A surface that mixes aromatic and aliphatic side chains with charged groups and exposed backbone poses a chemical problem: a binder must displace water from it without leaving polar atoms unpartnered. The surface here belonged to cytotoxic T-lymphocyte protein 4 from Colubroidea, and its partner was a 67-residue helical minibinder. All structures and binding effects were model predictions, so experiments might show otherwise.

Target: MEVTQPAFMMVKISEAAHFECEIKNLGNAEDLTVTLFKEDNGSIEICASAFTRDGIILGHQKENHRCQVYPGHDWVNVTVLGLQSSDAGLYICQIERISPPPYYPVKGKGTQLFVIVSHREGKFHSELSKLMIVAEKSHDEL

Starting binder: SQESTFEILAKMVKQMDNPEDKKMLVEFIKAIKNGDEEKMREMIKKAEDPKLRMIMRVLYMEAQAAQ

Predicted structure:
């Protein structure tokens, strides 16, 4: 069993990020979980749900209004609503085979999320100039 | 620790090894500063490295949002 994710995603501020986690080689797995983690000095759980291989949600948990889980046949969409600039970062999709035994988890390689923000023109140009300096310099310094 | 899009972009640029990709990025940033949208789109199509192309696409979208 393997999980794949898109390497990059761009989403405008206040909109939703749709993390498509593709599942390969399900074998005879019947019950699964998905967990979306954000890597931020450690893994932070953003959303989790249990589902069947036929895309049926188990347990009907939805206490998190920012997160929605939509399972399919060989994929699961984890949707994060109302993005803020601080939501930019690396997101890891984990799929767990729960039943039948044996239990095992698999993780995707991650999706780098960029949040597009309407900067004031002066701030945008300032950030752009800083980035150009980084591109022109040697990167051996810490 | 929260990172903004520009902080993430800076990290990606620091990790770039190819001097030609760095030169292309500097040229792309100059095209943004000049408002040359035709040049921006042309350069995105020409970028062969997927990371460089994504950096350009993010910057292009930020430039559109700043208008």
């Amino acid at each position: 069993m393997e999980v794949t994710q898109p390497a990059f995603m761009m989403v405008k501020i206040s909109e939703a990020a749709h993390f498509e986690c593709e599942i390969k080689n399900l074998g005879n797995a019947e019950d699964l979980t998905v967990t979306l983690f954000k890597e931020d000095n450690g893994s932070i759980e953003i959303c989790a749900s249990a589902f069947t291989r036929d895309g049926i949600i188990l347990g009907h948990q939805k206490e998190n209004h920012r997160c929605q889980v939509y399972p399919g046949h060989d994929w699961v969409n984890v949707t994060v609503l109302g993005l803020q600039s601080s939501d930019a970062g690396l997101y890891i999709c984990q799929i767990e085979r729960i039943s039948p035994p044996p239990y095992y988890p698999v993780k995707g390689k991650g999706t780098q999320l960029f949040v597009i923000v309407s900067h004031r023109e002066g701030k945008f140009h300032s950030e752009l100039s800083k980035l150009m300096i980084v591109a022109e310099k040697s990167h051996d310094e810490l | 620790s929260q990172e903004s899009t520009f902080e993430i972009l800076a990290k990606m640029v620091k990790q770039m090894d190819n001097p030609e990709d760095k030169k292309m990025l500097v040229e792309f940033i100059k095209a943004i500063k000049n408002g040359d949208e035709e040049k921006m789109r042309e350069m995105i199509k020409k970028a062969e490295d997927p990371k460089l192309r994504m950096i350009m696409r993010v910057l292009y979208m930020e430039a559109q949002a700043a208008q």

Binder helices 1 and 4 lay across target strand residues, including F8, M10, F114 and I116, and reached the target's helical stretch around F124 and L131. Binder helix 2 ran along that stretch, beside L128 and M132. Each step made substitutions in the template, meaning the best design so far.

In step 1, the predicted affinity conferred by I29Y/K51M/A65G trailed that of the template by far. Binder I29, in helix 2, had touched target L128, L131 and M132. Tyrosine lost L131, and binder K33 lost its hydrogen bond to target S129. The other two positions only grazed the target, so a poorly fitting ring was a plausible, though unisolated, cause.

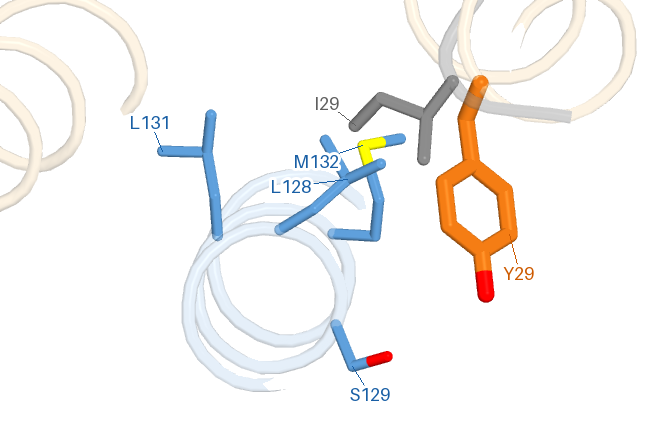
I29Y is shown with the old side chain in gray, the new one in orange, and target L128, L131 and M132 in blue. Throughout, dashed lines are the polar contacts of just the one model drawn; a bond that most other predictions lack is treated as absent in the text.

With K14R/M54A/E62D in place in step 2, the binder was predicted to underperform the template badly. Binder R14 still met target V134, but in helix 4, A54 no longer reached target M10. Binder D62 stayed against target I116 and F124 yet lost the hydrogen bond to the V117 backbone, probably because aspartate is one methylene shorter than glutamate.

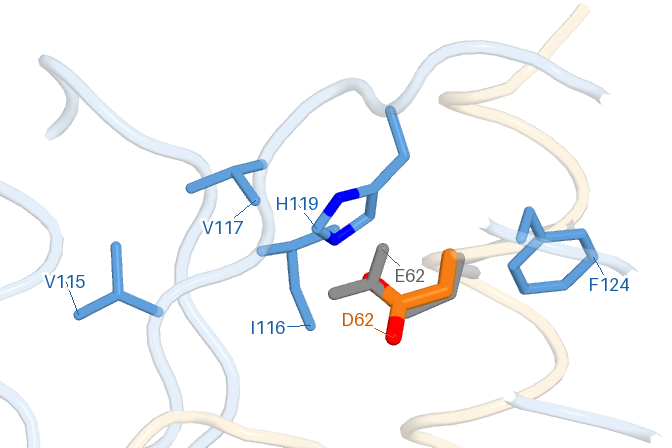
E62D is shown with target I116, V117 and F124.

In step 3, the computed effect of S4P on binding was an improvement. Serine, at the start of binder helix 1, had only brushed target A88, whereas proline rested on target S85. Binder Q2 left target S86, while binder E3 gained a hydrogen bond to target H119 and contact with K123. Proline restricts the backbone and often suits a helix's first turn, so it may have positioned its neighbor. S4P was carried forward.

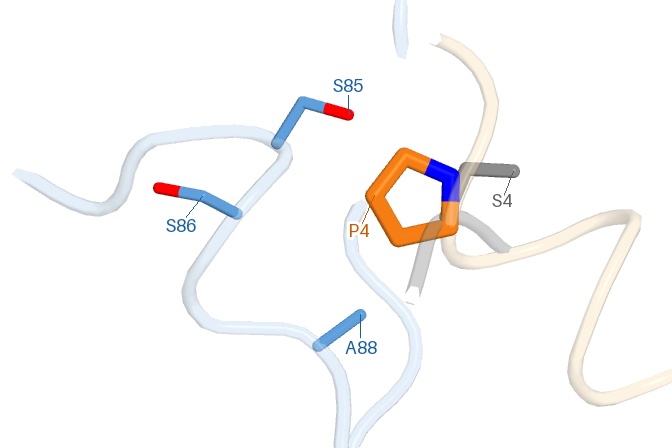
S4P is shown with target S85, S86 and A88.

In step 4, the modelled affinity of E3F/A10D/K30S fell far below that of the new template. Binder F3 still lay against target H119, K123 and E127 but could not keep the hydrogen bond to H119, and binder E62 lost its bond to the target backbone. Binder D10 and S30 remained marginal contacts, although D10 placed a possibly costly charge near nonpolar target L131 and V134.

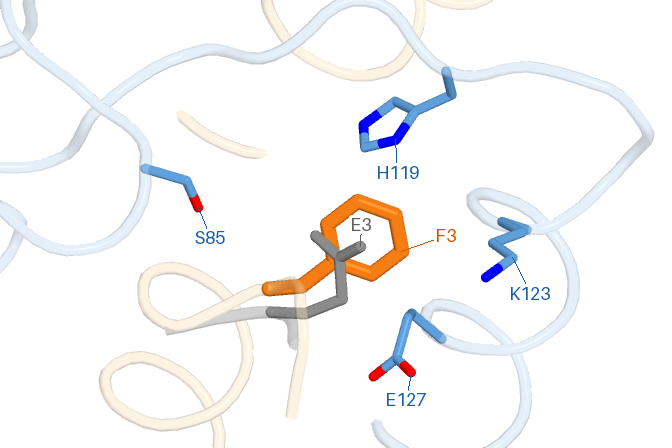
E3F is shown with target H119, K123 and E127.

With V26A/R57M/E62I in step 5, the binder was expected to underperform the template. Binder A26 scarcely reached target M132, which valine had covered. Binder I62 retained target I116 and F124, but its hydrocarbon side chain could not reproduce glutamate's hydrogen bonds to V117 and H119. New contact between binder M57 and target M10 apparently did not compensate.

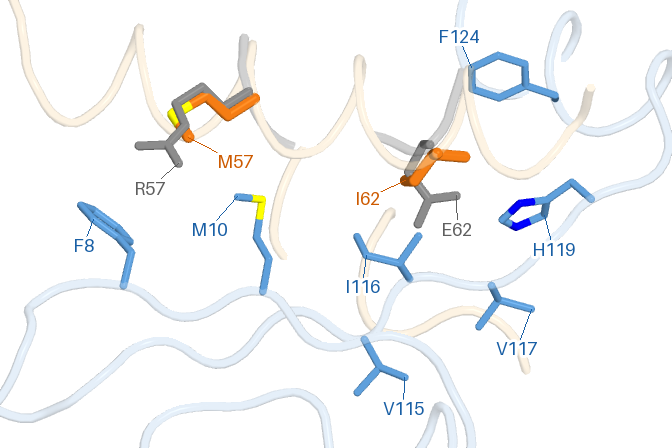
E62I and R57M are shown with target M10, I116, V117, H119 and F124.

In step 6, the predicted effect of V58I on binding was a large reduction. Valine in binder helix 4 had touched both M10 and F114 on the target strands, and isoleucine kept only F114. That one added methylene cost so much suggested a tightly fitted site.

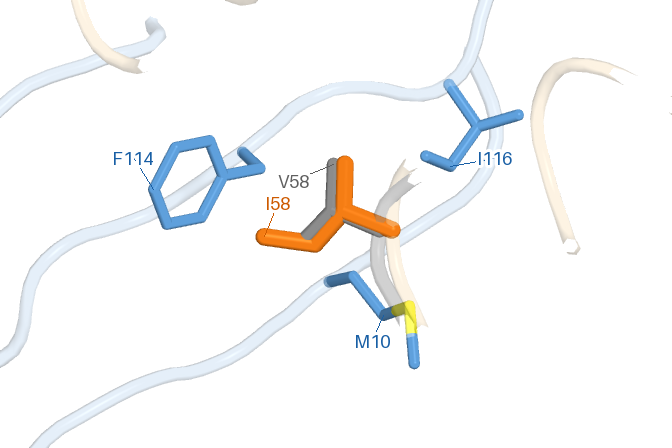
V58I is shown with target M10, F114 and I116.

In step 7, the computed affinity conferred by E3I/K33F/E62Y lagged far behind the template's. The complex could not be modelled reliably, leaving the new contacts unknown. The replaced binder side chains had all made hydrogen bonds: E3 to target H119, K33 to target S129, and E62 to target V117 and H119. Their removal may have contributed.

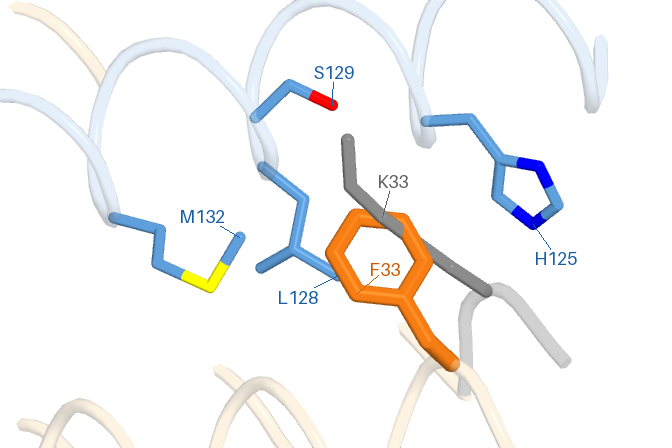
K33F is shown with target H125, L128, S129 and M132.

With Q2A in place in step 8, the binder was predicted to roughly match the template. Glutamine in the binder's opening loop had only skimmed target S85, and alanine made no lasting contact, so little seemed at stake. The template kept Q2.

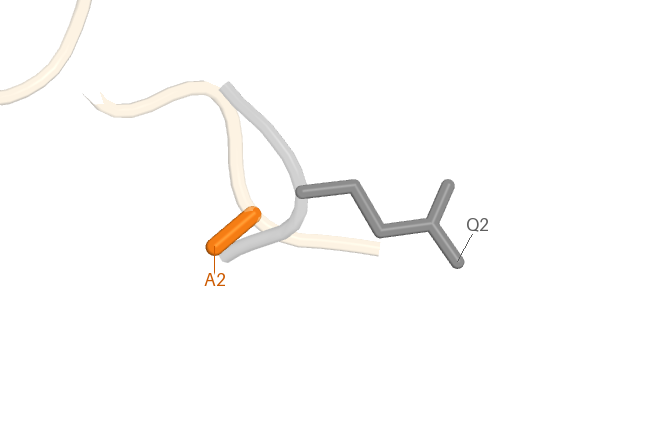
Q2A is shown with no target residue near enough to draw.

In step 9, the modelled effect of L9F/L59I/A65Q on binding was a reduction. Binder F9 kept leucine's partners, target F114 and L131, while binder I59 shifted from target L131 to L128. The backbone of binder Q65 gained a hydrogen bond to target S118, but binder V13 lost target L131 and binder E3 lost its bond to target H119. Reshaping the nonpolar center may have unsettled its surroundings.

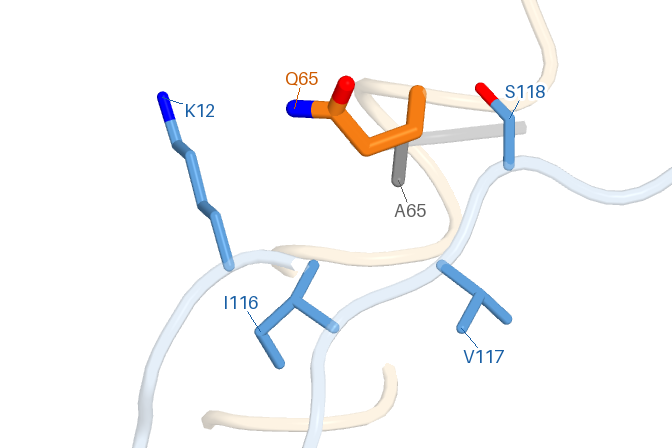
A65Q is shown with target I116, V117 and S118.

In step 10, the predicted affinity of L9R/A10M/K33D trailed far behind that of the template, and no dependable binding arrangement emerged. Binder L9, in helix 1, had lain against target F114 and L131, where arginine's charge would probably be expensive to bury. Aspartate also reversed the charge beside target L128 and S129, so the blame could not be assigned.

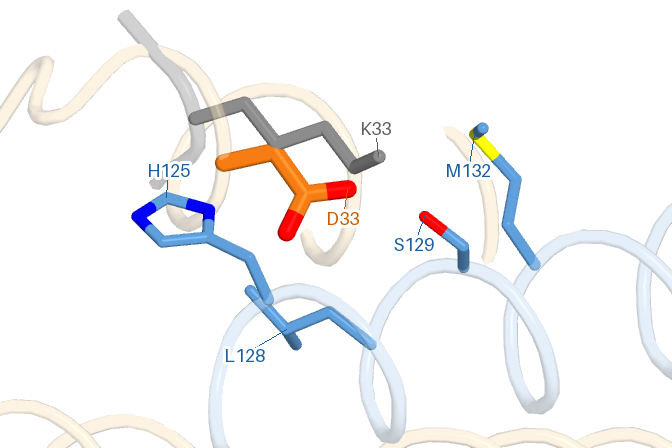
K33D is shown overlaid on the earlier design's pose, with target H125, L128 and S129.

With F6I in step 11, the binder was computed to underperform the template greatly. The ring in binder helix 1 had touched target F124 and E127, and isoleucine kept only E127. Binder E3 also slipped off target K123 and E127. A shorter, branched side chain apparently could not replace the contact between aromatic rings.

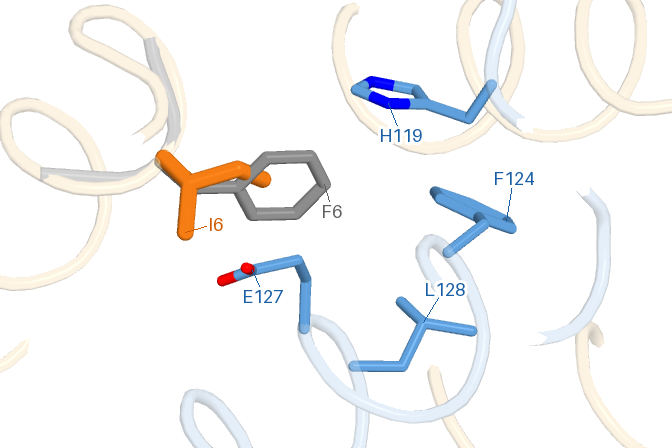
F6I is shown with target F124 and E127.

In step 12, the expected effect of M12Q/V26I/I29L on binding was a reduction. Binder L29 preserved isoleucine's contacts, and binder I26 traded target M132 for A135 and E136. Binder M12 had rested on target F114, whereas polar glutamine merely grazed target Q112. Uncovering part of that ring offered one explanation.

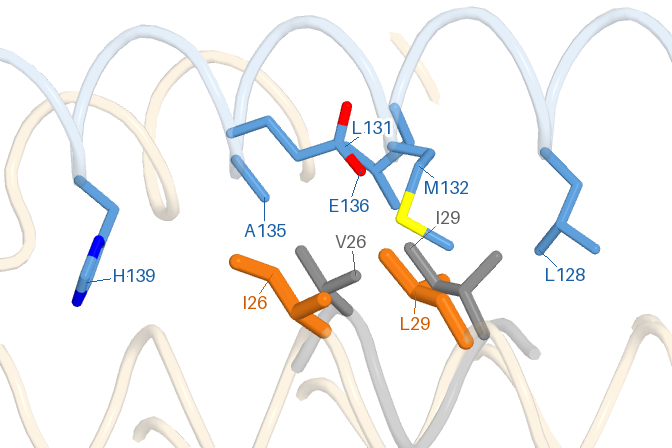
I29L and V26I are shown with target L128, L131, M132, A135 and E136.

In step 13, the modelled affinity conferred by F6H/L9I/L59F fell short of the template's. Binder F59 added target F124 and L128 to its contact with L131, and binder I9 kept its partners. However, binder H6 exchanged target F124 for H119, binder E3 lost its bond to that histidine, and binder I8 left target F114. Broader contact in one place seemingly failed to repay losses elsewhere.

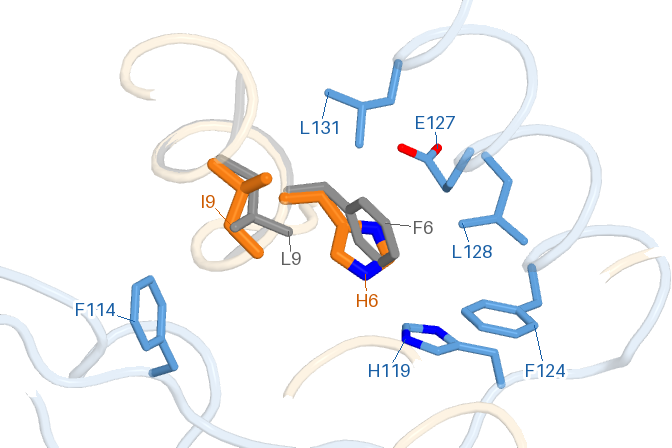
F6H and L9I are shown with target F114, H119, F124 and L131.

With V58E in place in step 14, the binder was predicted to underperform the template severely. Its placement on the target became uncertain. Since valine had sat against target M10 and F114, the likely difficulty was stripping water from a carboxylate in a nonpolar site.

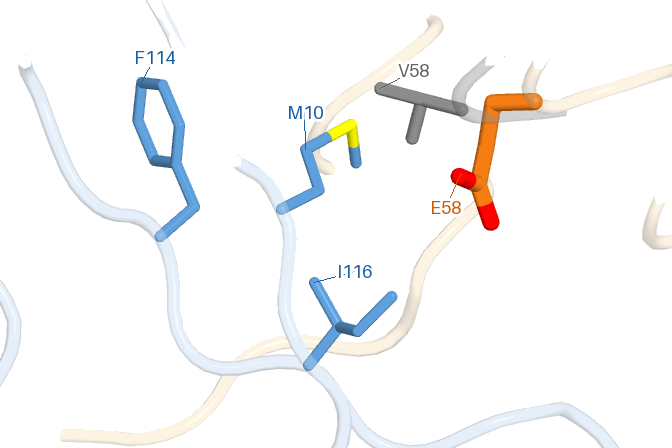
V58E is shown with target M10, F114 and I116.

In step 15, the computed effect of I32E on binding was about neutral. Glutamate in binder helix 2 kept isoleucine's contacts with target F124 and L128 and added a hydrogen bond to H125, while binder E3 gained a salt bridge to target K123. Here the carboxylate found a polar partner, which perhaps offset the cost of introducing it. The template retained I32.

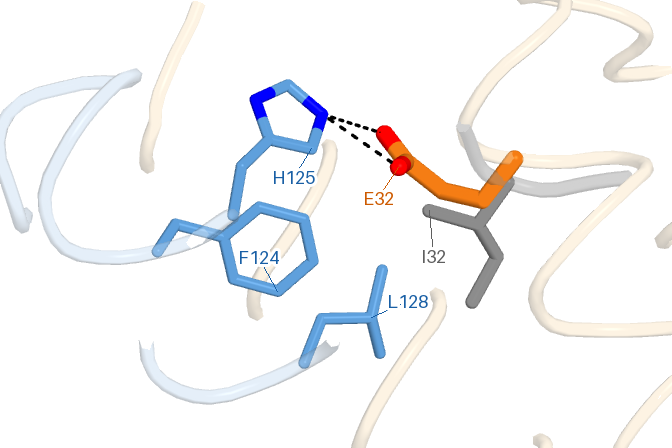
I32E is shown with target F124, H125 and L128.

In step 16, the predicted affinity of K14I/I29T/M61S was far below the template's. Binder I14 still touched target V134, but binder T29 lost target L131 and M132. Binder S61 gave up methionine's contacts with target M10 and I116 for a hydrogen bond to K12. The small polar residues probably left too much nonpolar surface uncovered.

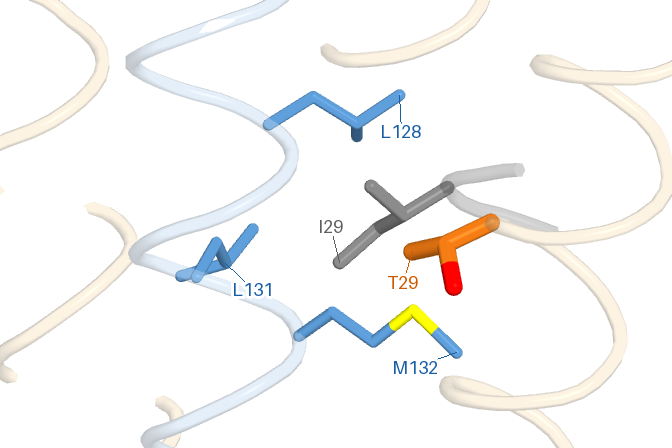
I29T is shown with target L128, L131 and M132.

With L59K in step 17, the binder was expected to underperform the template by a wide margin. Lysine in binder helix 4 kept target L131, added L128 and formed a salt bridge with E127. Meanwhile binder F6 moved off target F124, and binder E3 lost its bond to target H119. The new ion pair apparently could not pay for this rearrangement and for a charge among leucines.

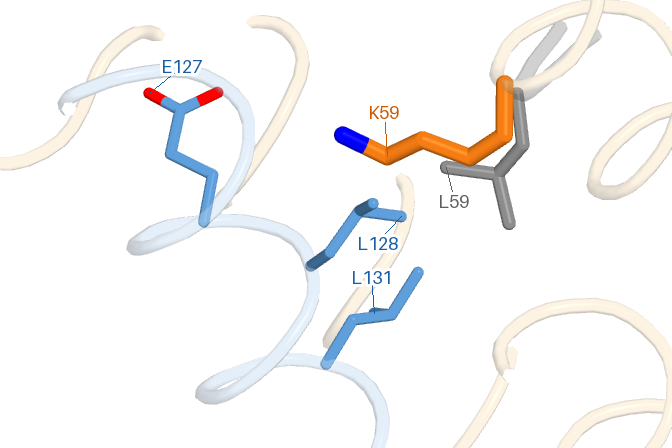
L59K is shown with target E127, L128 and L131.

In step 18, the predicted effect of Q2N/K22R/K33L on binding was an improvement. In binder helix 2, K22 had hardly reached target A135, whereas arginine hydrogen-bonded to the backbone of target V134, A135 and K137. Its guanidinium group is well suited to the free carbonyls near a helix end. Binder L33 surrendered the bond to target S129 but lay against both H125 and L128, and binder N2 made no steady contact. The gain may have come from helix 2, though no substitution was tested alone. All three were kept.

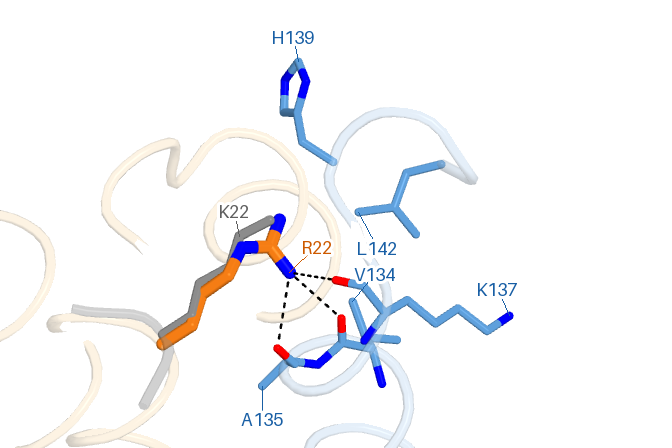
K22R is shown with target V134, A135 and K137.

In step 19, the computed affinity conferred by I8N/K14Y/R22F trailed that of the updated template by far, and the modelled complex was too uncertain to interpret. Phenylalanine could not supply arginine's hydrogen bonds, and asparagine put a polar amide where binder I8 had met target A88, Q112 and F114. Either could have mattered, as could the tyrosine replacing lysine beside target V134.

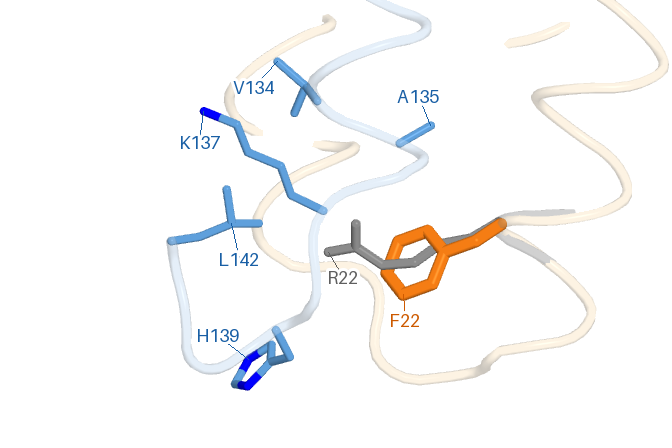
R22F is shown overlaid on the earlier design's pose, with target V134, A135 and K137.

The best design was that of step 18, carrying Q2N/S4P/K22R/K33L. It was predicted to bind better than the starting binder, with a confidently modelled interface.

Final binder: SNEPTFEILAKMVKQMDNPEDRKMLVEFIKAILNGDEEKMREMIKKAEDPKLRMIMRVLYMEAQAAQ

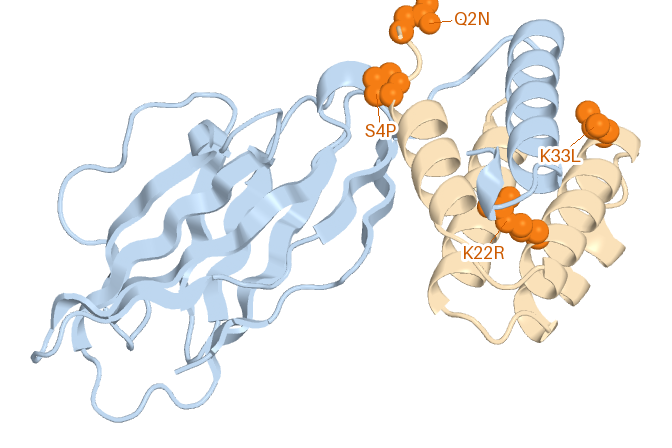
The final complex is shown with the target in pale blue, the binder in pale orange, and side chains that differ from the start as orange spheres.

For this target, the predictions favored a closely fitted nonpolar center. Single substitutions gave the clearest evidence, supporting binder F6 against target F124, compact V58 against target M10 and F114, and uncharged L59 against target L131. Combined substitutions suggested, less firmly, keeping hydrophobic side chains at binder positions 8, 9, 12, 29, 54 and 61.

Around that center, the predictions favored binder P4 at the start of helix 1 and, more tentatively, long hydrogen-bonding side chains: binder E3 for target H119, binder E62 for target H119 and the V117 backbone, and binder R22 for the target backbone around A135. Binder position 2 was permissive, and position 32 accepted glutamate. The predictions argued against added bulk at binder position 58, charge at 58 or 59, and new polar contacts bought at the expense of existing nonpolar ones.